# Mutations in an antibody Fv against a Cyprinoidei pyrin domain-containing protein

The target is a pyrin domain-containing protein from Cyprinoidei.

Target sequence: MMASVKKLLVDSLKELVEADLKDFQWHLVNLYHKRISKSELEKADRLDTVDMMVKCFGPEEAVKVMVDILRKMNQNDLAEQLENEHKQAQTEGNMKTSVSVGGKLNIRK

Starting Fv, with heavy (HC) and light (LC) chains each numbered sequentially: VH: QITLKESGPTLVKPTQTLTLTCTVSGFSLTDYNVNWIRQPPGKALEWLGVIKYNGTTYYNAAFMSRLTITKDNSKNQVVLTMNNMDPVDTATYYCARRSNGDGDGGFDYWGQGTLVTVSS VL: DIQMTQSPSSLSASVGDRVTITCKASQDISTLLAWYQQKPGKAPKLLIYDAKTLHTGVPDRFSGSGYGTDFTFTISSLQPEDIATYFCQQYFLYPFTFGQGTKLEIK

Predicted starting complex, target first:
Amino acid sequence: MMASVKKLLVDSLKELVEADLKDFQWHLVNLYHKRISKSELEKADRLDTVDMMVKCFGPEEAVKVMVDILRKMNQNDLAEQLENEHKQAQTEGNMKTSVSVGGKLNIRK
Amino acid sequence: QITLKESGPTLVKPTQTLTLTCTVSGFSLTDYNVNWIRQPPGKALEWLGVIKYNGTTYYNAAFMSRLTITKDNSKNQVVLTMNNMDPVDTATYYCARRSNGDGDGGFDYWGQGTLVTVSS
Amino acid sequence: DIQMTQSPSSLSASVGDRVTITCKASQDISTLLAWYQQKPGKAPKLLIYDAKTLHTGVPDRFSGSGYGTDFTFTISSLQPEDIATYFCQQYFLYPFTFGQGTKLEIK
């Protein structure tokens, strides 16, 4: 479950160019500053950002937080893809942990 | 010029505490994560832990009870402390920097390594 | 822990040959895999990160590919200076783990 969630979160941030990653981190600090401070993310790469989110929020809340921020950034297709993949992973997780190979966030294919 | 260099004792008796210092140059410890990795003779590399740019640490659970990583940003030093050494801990110990700010990279700079022998 | 299994454990090839090494992760690691070169008595040197991205200054005869669990490292035309042991490494989950290595020799 955590490994499955981490993969979804990492794959989502890999879709962001560096400028959008910094914008994501800015939103993360500004909206959730009681949980994550600027100093904790100032030099974070994509992996450090995901590690911090899972540590601070837990895997399920971290997905919701990322979806929320992506929508605030007008990354609505990416937010929808992440949300749908998470719902699908939860369904598969009720029977077994799933390791999905695919076009990352193109779940409607 | 980016460098890392491990220093400390090369011979340790069983049960003693190992302290290794990684001295870095050419980059700031407030910008990069520094990892400790070891390589027993003739064996695969084994990751021990990381201290991140912000001071957060993660450890390999196999060593977590006896391993501490600290740093002093102003001295450019990262310190590995490993308690209760055993002959199976004989290895070359490396510190390495993880690439940061350029994307999701691997360990782009390594120290030369220091062989630590644990024997009576 | 994620186990990284390399194949082959050793190989011998001629200058100019195409060399392929594979690495299999015990679970999906996305693209969070690096390849290193290690010469005797030296620290590892990063060649490839993110499965296929060449590290700065690495010759383009080196390449990598893969996603998920199956990864491939290729030297398109082997050079004399490529004698080394090559390791894969996952950096997806702690603890980060390495393959056992592939020793490459030149005939």

All complexes are computer models, and the binding outcomes drawn from them are predictions rather than measurements.

## The heavy-chain loops

Round 1 introduces HC p.Asp104Ala in CDR-H3. The aspartate lies against target Arg46 and Leu47, hydrogen-bonds to the Arg46 backbone and sits near the like-charged Asp45. Predicted affinity is essentially unchanged, so the starting design remains the template, the best design so far. Alanine only grazes target Asp45, and relief of repulsion may offset the lost contacts.

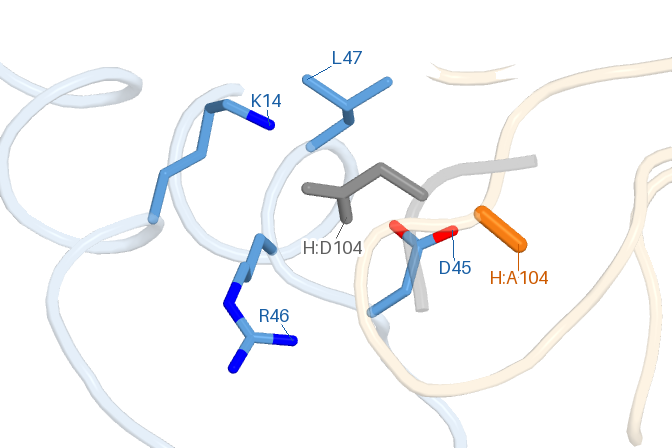
HC p.Asp104Ala beside target Asp45, Arg46 and Leu47, with the old side chain gray, the new one orange and target residues blue. Only one of the repeated predictions is pictured each time, with dashes for its possible hydrogen bonds; the discussion ignores those that don't recur across predictions.

Round 2 tests HC p.Tyr58Ala in CDR-H2, removing a ring that only skims target Asp51 and Lys55. The calculation shows no clear preference, and the template stays. Alanine has no stable partner; elsewhere, LC Leu93 meets target Lys6 and HC Arg98 loses its salt bridge to target Asp48. The ring appears dispensable.

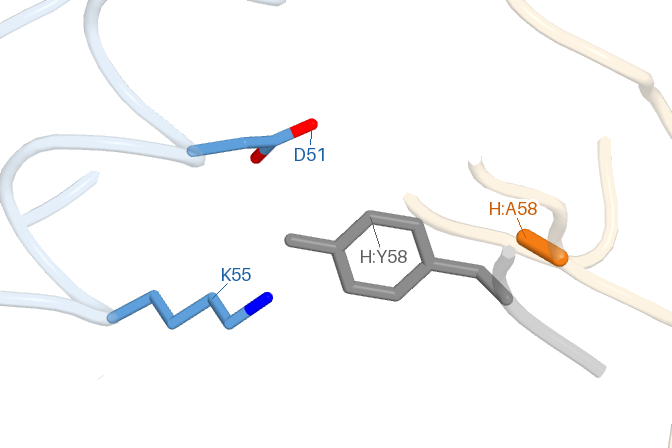
HC p.Tyr58Ala with target Asp51 and Lys55.

Round 3 combines HC p.Tyr53Leu in CDR-H2 with LC p.Asp28Met in CDR-L1. The tyrosine rests against target Glu40, Lys43, Ala44 and Asp48 and hydrogen-bonds to the Glu40 backbone, while the aspartate forms a salt bridge with target Lys7. Predicted binding is far weaker. The variant cannot be placed reliably, so its contacts are unknown. Neither nonpolar replacement can reproduce the polar interaction it removes, and either could be responsible.

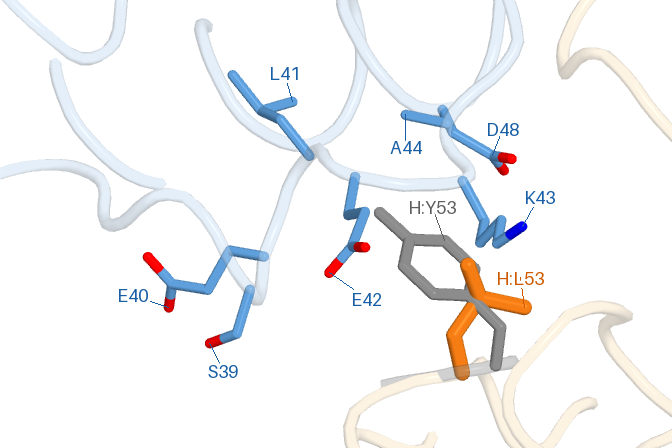
HC p.Tyr53Leu, overlaid on the template's pose, with target Ser39 through Ala44 and Asp48.

Round 4 makes HC p.Tyr53Val alone, taking the same ring away from target Glu40, Lys43, Ala44 and Asp48. Predicted affinity falls sharply, again without a dependable binding geometry. A short, branched side chain probably supplies neither the ring's broad surface nor its hydroxyl's reach to the target backbone.

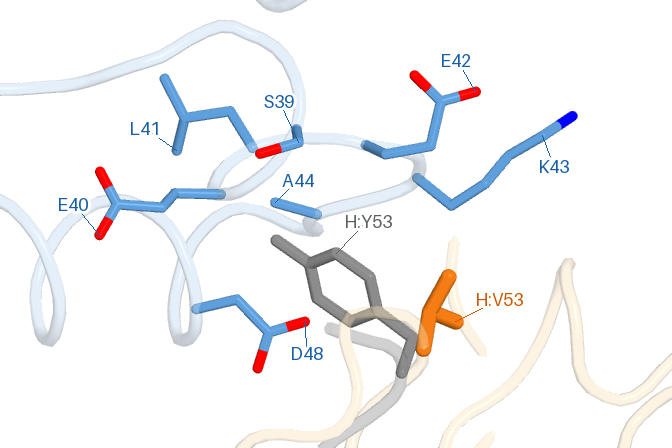
HC p.Tyr53Val with target Ser39 through Ala44 and Asp48.

Round 5 applies HC p.Asp104Tyr to the aspartate beside target Asp45, Arg46 and Leu47. Predicted binding holds level, and the mutation is not retained. Tyrosine contacts target Val10, Lys14, Arg46 and Leu47 and hydrogen-bonds to the backbones of the first two. These added contacts bring no evident gain, and with alanine also neutral, the position seems permissive.

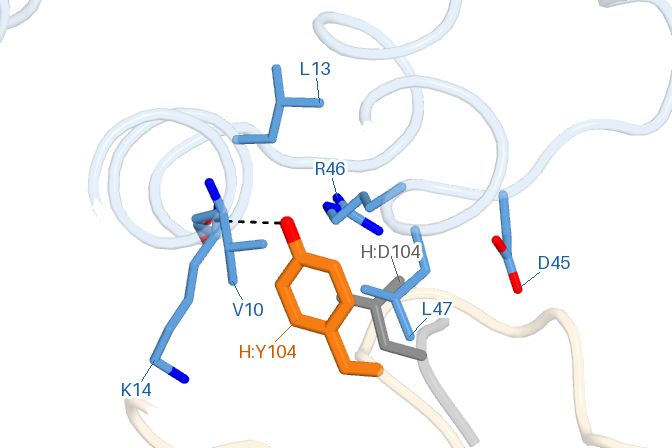
HC p.Asp104Tyr among target Val10, Lys14, Arg46 and Leu47.

Round 6 pairs HC p.Asn54Met in CDR-H2 with HC p.Arg98His in CDR-H3. The asparagine hydrogen-bonds to the backbone of target Glu40; the arginine forms salt bridges with target Asp45 and Asp48 and touches Leu47. The pair is disfavored by the calculation, and its placement is uncertain. Shorter, mostly neutral histidine may suit the acidic patch poorly, but methionine also forfeits an amide, and the effects cannot be separated.

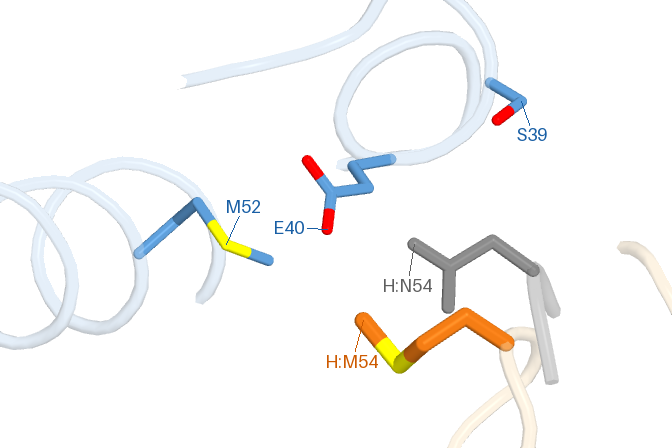
HC p.Asn54Met with target Ser39, Glu40 and Met52.

## The acidic patch around target Asp48 and its flanks

Round 7 brings together HC p.Lys52Trp in CDR-H2 and LC p.Phe92Leu in CDR-L3. The lysine forms salt bridges with target Asp48 and Asp51. The phenylalanine lies along target Ala3, Lys6 and Lys7, with its backbone hydrogen-bonded to Lys6. Predicted affinity is much higher, and the double mutant becomes the template.

Tryptophan covers target Asp48, Asp51 and Met52, while leucine preserves the Lys6 and Lys7 contacts. LC Leu93 also settles against target Lys6, although HC Asp31 and Tyr53 lose packing against target Lys43 and Glu40, respectively. Burying a broad indole may be worth more than salt bridges that compete with water, but neither mutation is tested alone.

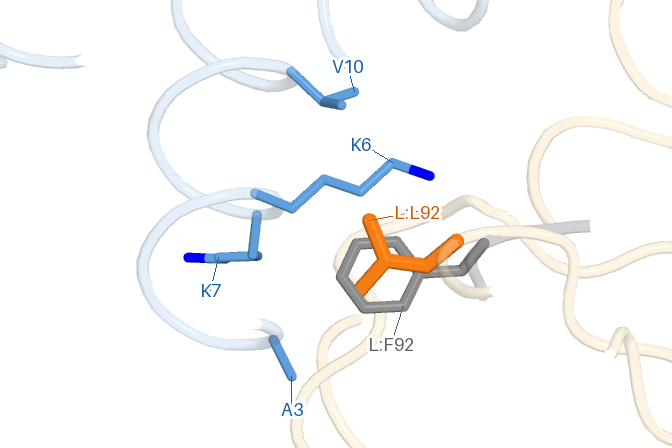
LC p.Phe92Leu with target Ala3, Lys6, Lys7 and Val10.

Round 8 tests HC p.Thr30Val in CDR-H1 with LC p.Tyr94Thr in CDR-L3. The threonine just brushes target Lys43, and the tyrosine, initially hydrogen-bonded to target Asp51, now hardly reaches it. The modelled interface deteriorates. Valine remains marginal, and the new threonine has no lasting target contact. Such small contact changes do not explain the decline.

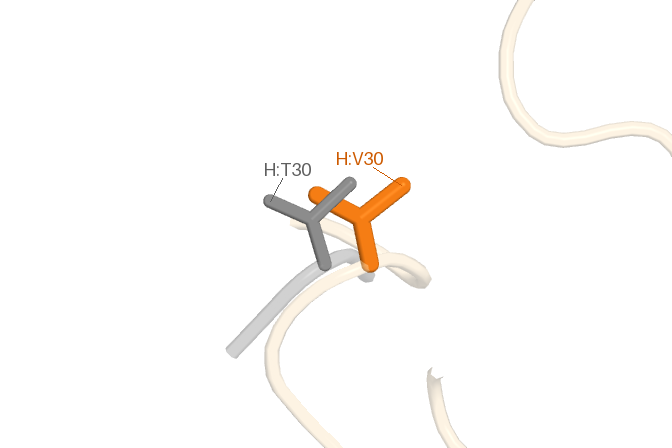
HC p.Thr30Val, with no target residue close enough to be drawn.

Round 9 combines HC p.Tyr53Val with HC p.Tyr58Asn. In this template, HC Tyr53 hydrogen-bonds to the backbones of target Glu40 and Ala44 and leans on Lys43 and Ala44; HC Tyr58 skims target Asp51 and Lys55. Predicted affinity is lower. Valine scarcely reaches target Glu42 and Lys43 and asparagine finds no stable partner, though HC Asp104 gains contacts with target Asp45 and Arg46. Rounds 2 and 4 suggest that losing HC Tyr53 is the main cost.

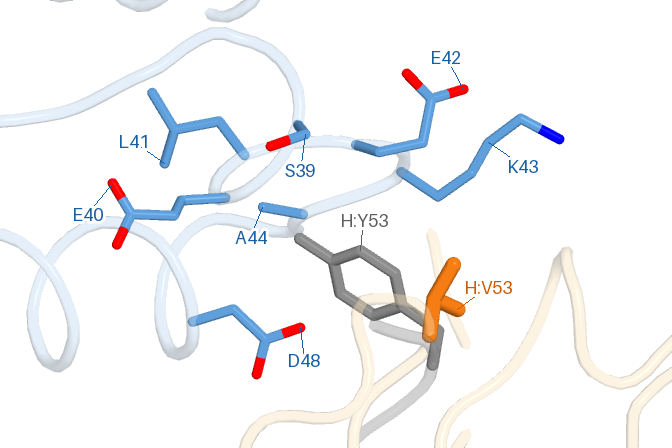
HC p.Tyr53Val near target Glu40, Glu42, Lys43 and Ala44.

Round 10 introduces HC p.Asn100Arg in CDR-H3 and LC p.Asp50Gln in CDR-L2. The asparagine lightly touches target Asp45, and the aspartate forms a salt bridge with target Lys14. Predicted affinity stays about the same, so the template is kept. The binder shifts, with arginine forming salt bridges to target Asp45 and Asp48 and a hydrogen bond to the Lys43 backbone, while glutamine only grazes Lys14. Gains and losses may cancel, or both may be small.

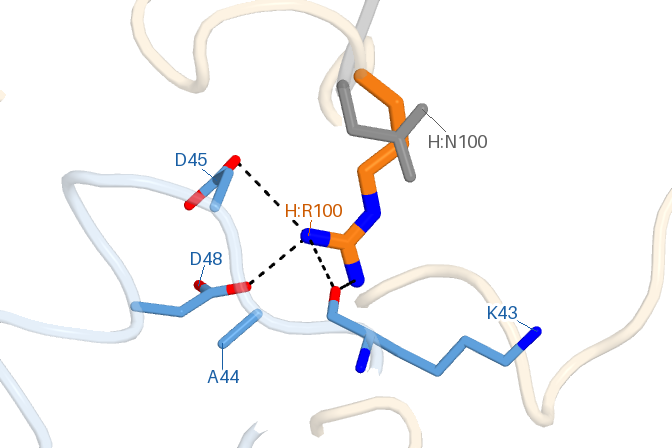
HC p.Asn100Arg with target Lys43, Ala44, Asp45 and Asp48.

Round 11 makes HC p.Asn33His in CDR-H1, where asparagine hydrogen-bonds to target Asp48. Predicted binding is stronger, and the mutation joins the template. Histidine keeps that bond, and the backbone of HC Thr30 gains one to target Lys43. The larger imidazole may seat the loop more favorably while still serving as a donor to the carboxylate.

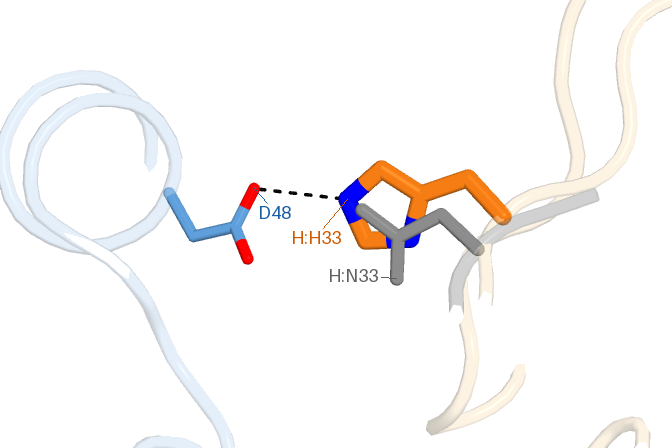
HC p.Asn33His with target Asp48.

Round 12 applies HC p.Thr30Tyr to the residue whose backbone now bonds to target Lys43. The modelled interface fares about equally well, and threonine stays. Tyrosine makes only glancing contact with that lysine, suggesting that the backbone bond alone does not account for the preceding gain.

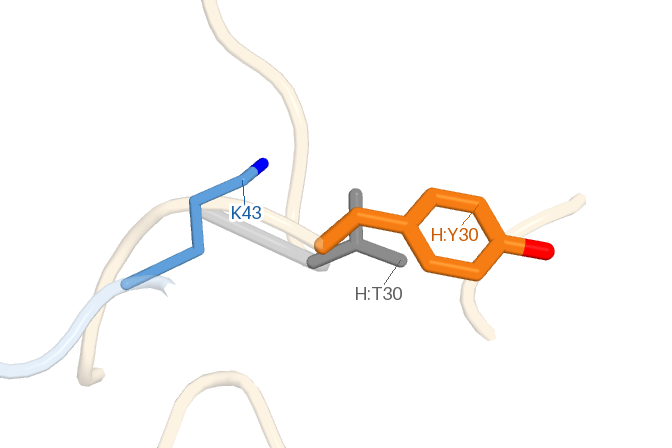
HC p.Thr30Tyr with target Lys43.

## The light chain and target Lys7 and Lys14

Round 13 places LC p.Asp28Tyr and LC p.Thr31Asn in CDR-L1. The aspartate pairs with target Lys7, and the threonine hydrogen-bonds to target Lys14. Predicted affinity falls steeply, and no trustworthy arrangement of the complex emerges. Loss of the charge opposite target Lys7 is a plausible cause shared with round 3, although both rounds carry a second mutation.

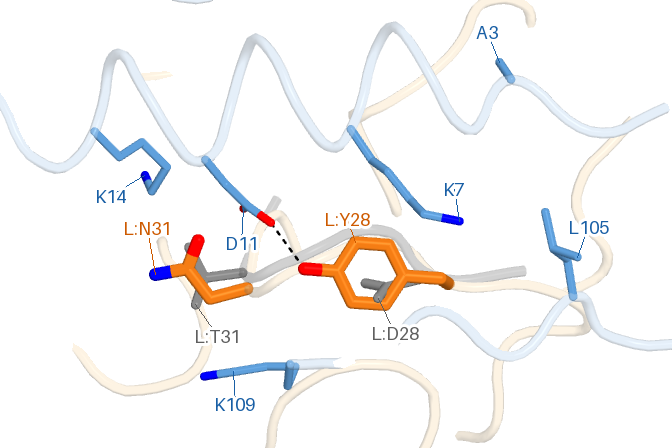
LC p.Asp28Tyr and p.Thr31Asn near target Ala3, Lys7, Asp11 and Lys14.

Round 14 tests LC p.Asp50Ser, replacing the salt-bridge partner of target Lys14. Predicted binding is little changed, and the template stands. Serine makes no persistent contact, and LC Leu32 loses its packing against target Val10. Consistent with round 10, this salt bridge seems to contribute little.

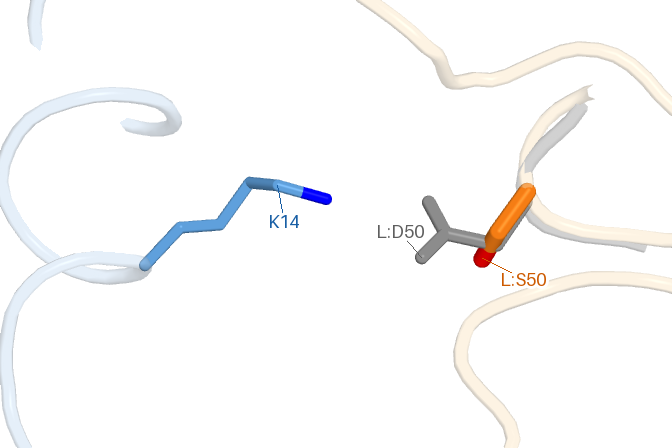
LC p.Asp50Ser with target Lys14.

Round 15 combines LC p.Thr31Asp with LC p.Tyr94Leu. The threonine hydrogen-bonds to target Lys14, while the tyrosine lies at the edge of target Asp51. The calculation strongly disfavors the pair. Aspartate forms a salt bridge with target Lys14, and leucine meets target Leu105, near the end of the sequence.

Among other changes, HC Asp102 loses its salt bridge to target Arg46, HC Asp104 approaches the like-charged target Asp45, and LC Leu32 leaves target Val10. These rearrangements may outweigh the new contacts, but the responsible mutation is unresolved.

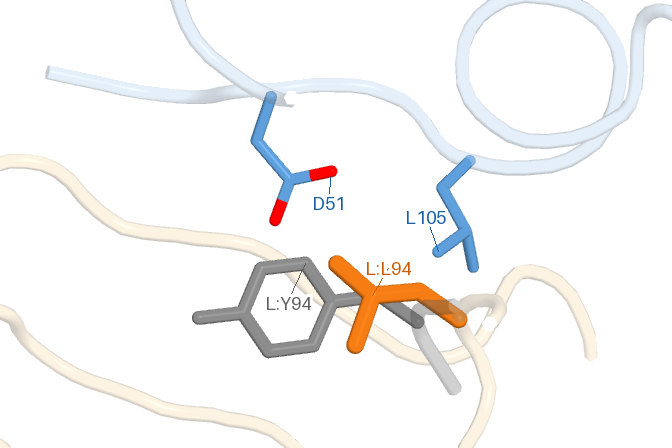
LC p.Tyr94Leu with target Asp51 and Leu105.

## The interface as a whole

The best design is the round 11 template, carrying HC p.Asn33His, HC p.Lys52Trp and LC p.Phe92Leu. Its predicted affinity is much higher than that of the starting Fv, and its interface is modelled with moderate confidence.

Final sequence: VH: QITLKESGPTLVKPTQTLTLTCTVSGFSLTDYHVNWIRQPPGKALEWLGVIWYNGTTYYNAAFMSRLTITKDNSKNQVVLTMNNMDPVDTATYYCARRSNGDGDGGFDYWGQGTLVTVSS VL: DIQMTQSPSSLSASVGDRVTITCKASQDISTLLAWYQQKPGKAPKLLIYDAKTLHTGVPDRFSGSGYGTDFTFTISSLQPEDIATYFCQQYLLYPFTFGQGTKLEIK

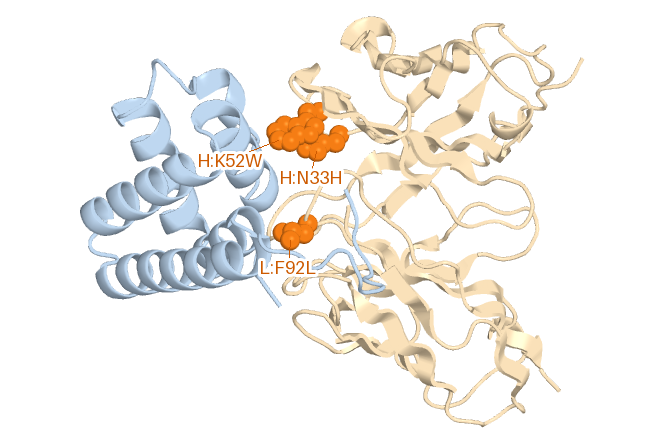
The final complex, with the target pale blue, the binder pale orange and the side chains that differ from the start as orange spheres.

The predictions favor a heavy chain that meets the region around target Asp48 with rings and hydrogen-bond donors. Single mutations support histidine at HC 33 and tyrosine at HC 53. Tryptophan at HC 52 is favored together with leucine at LC 92, which lies against target Lys6 and Lys7. Paired mutations argue, less directly, for keeping positive HC Arg98 opposite target Asp45 and Asp48, negative LC Asp28 opposite target Lys7, polar HC Asn54 and LC Thr31, and aromatic LC Tyr94.

HC 58, HC 104 and LC 50 tolerate the single substitutions tried, as HC 30 tolerates tyrosine, but none offers a predicted gain. The calculations argue against aliphatic replacements for HC Tyr53, and against assuming that an extra salt bridge or hydrogen bond will raise predicted affinity.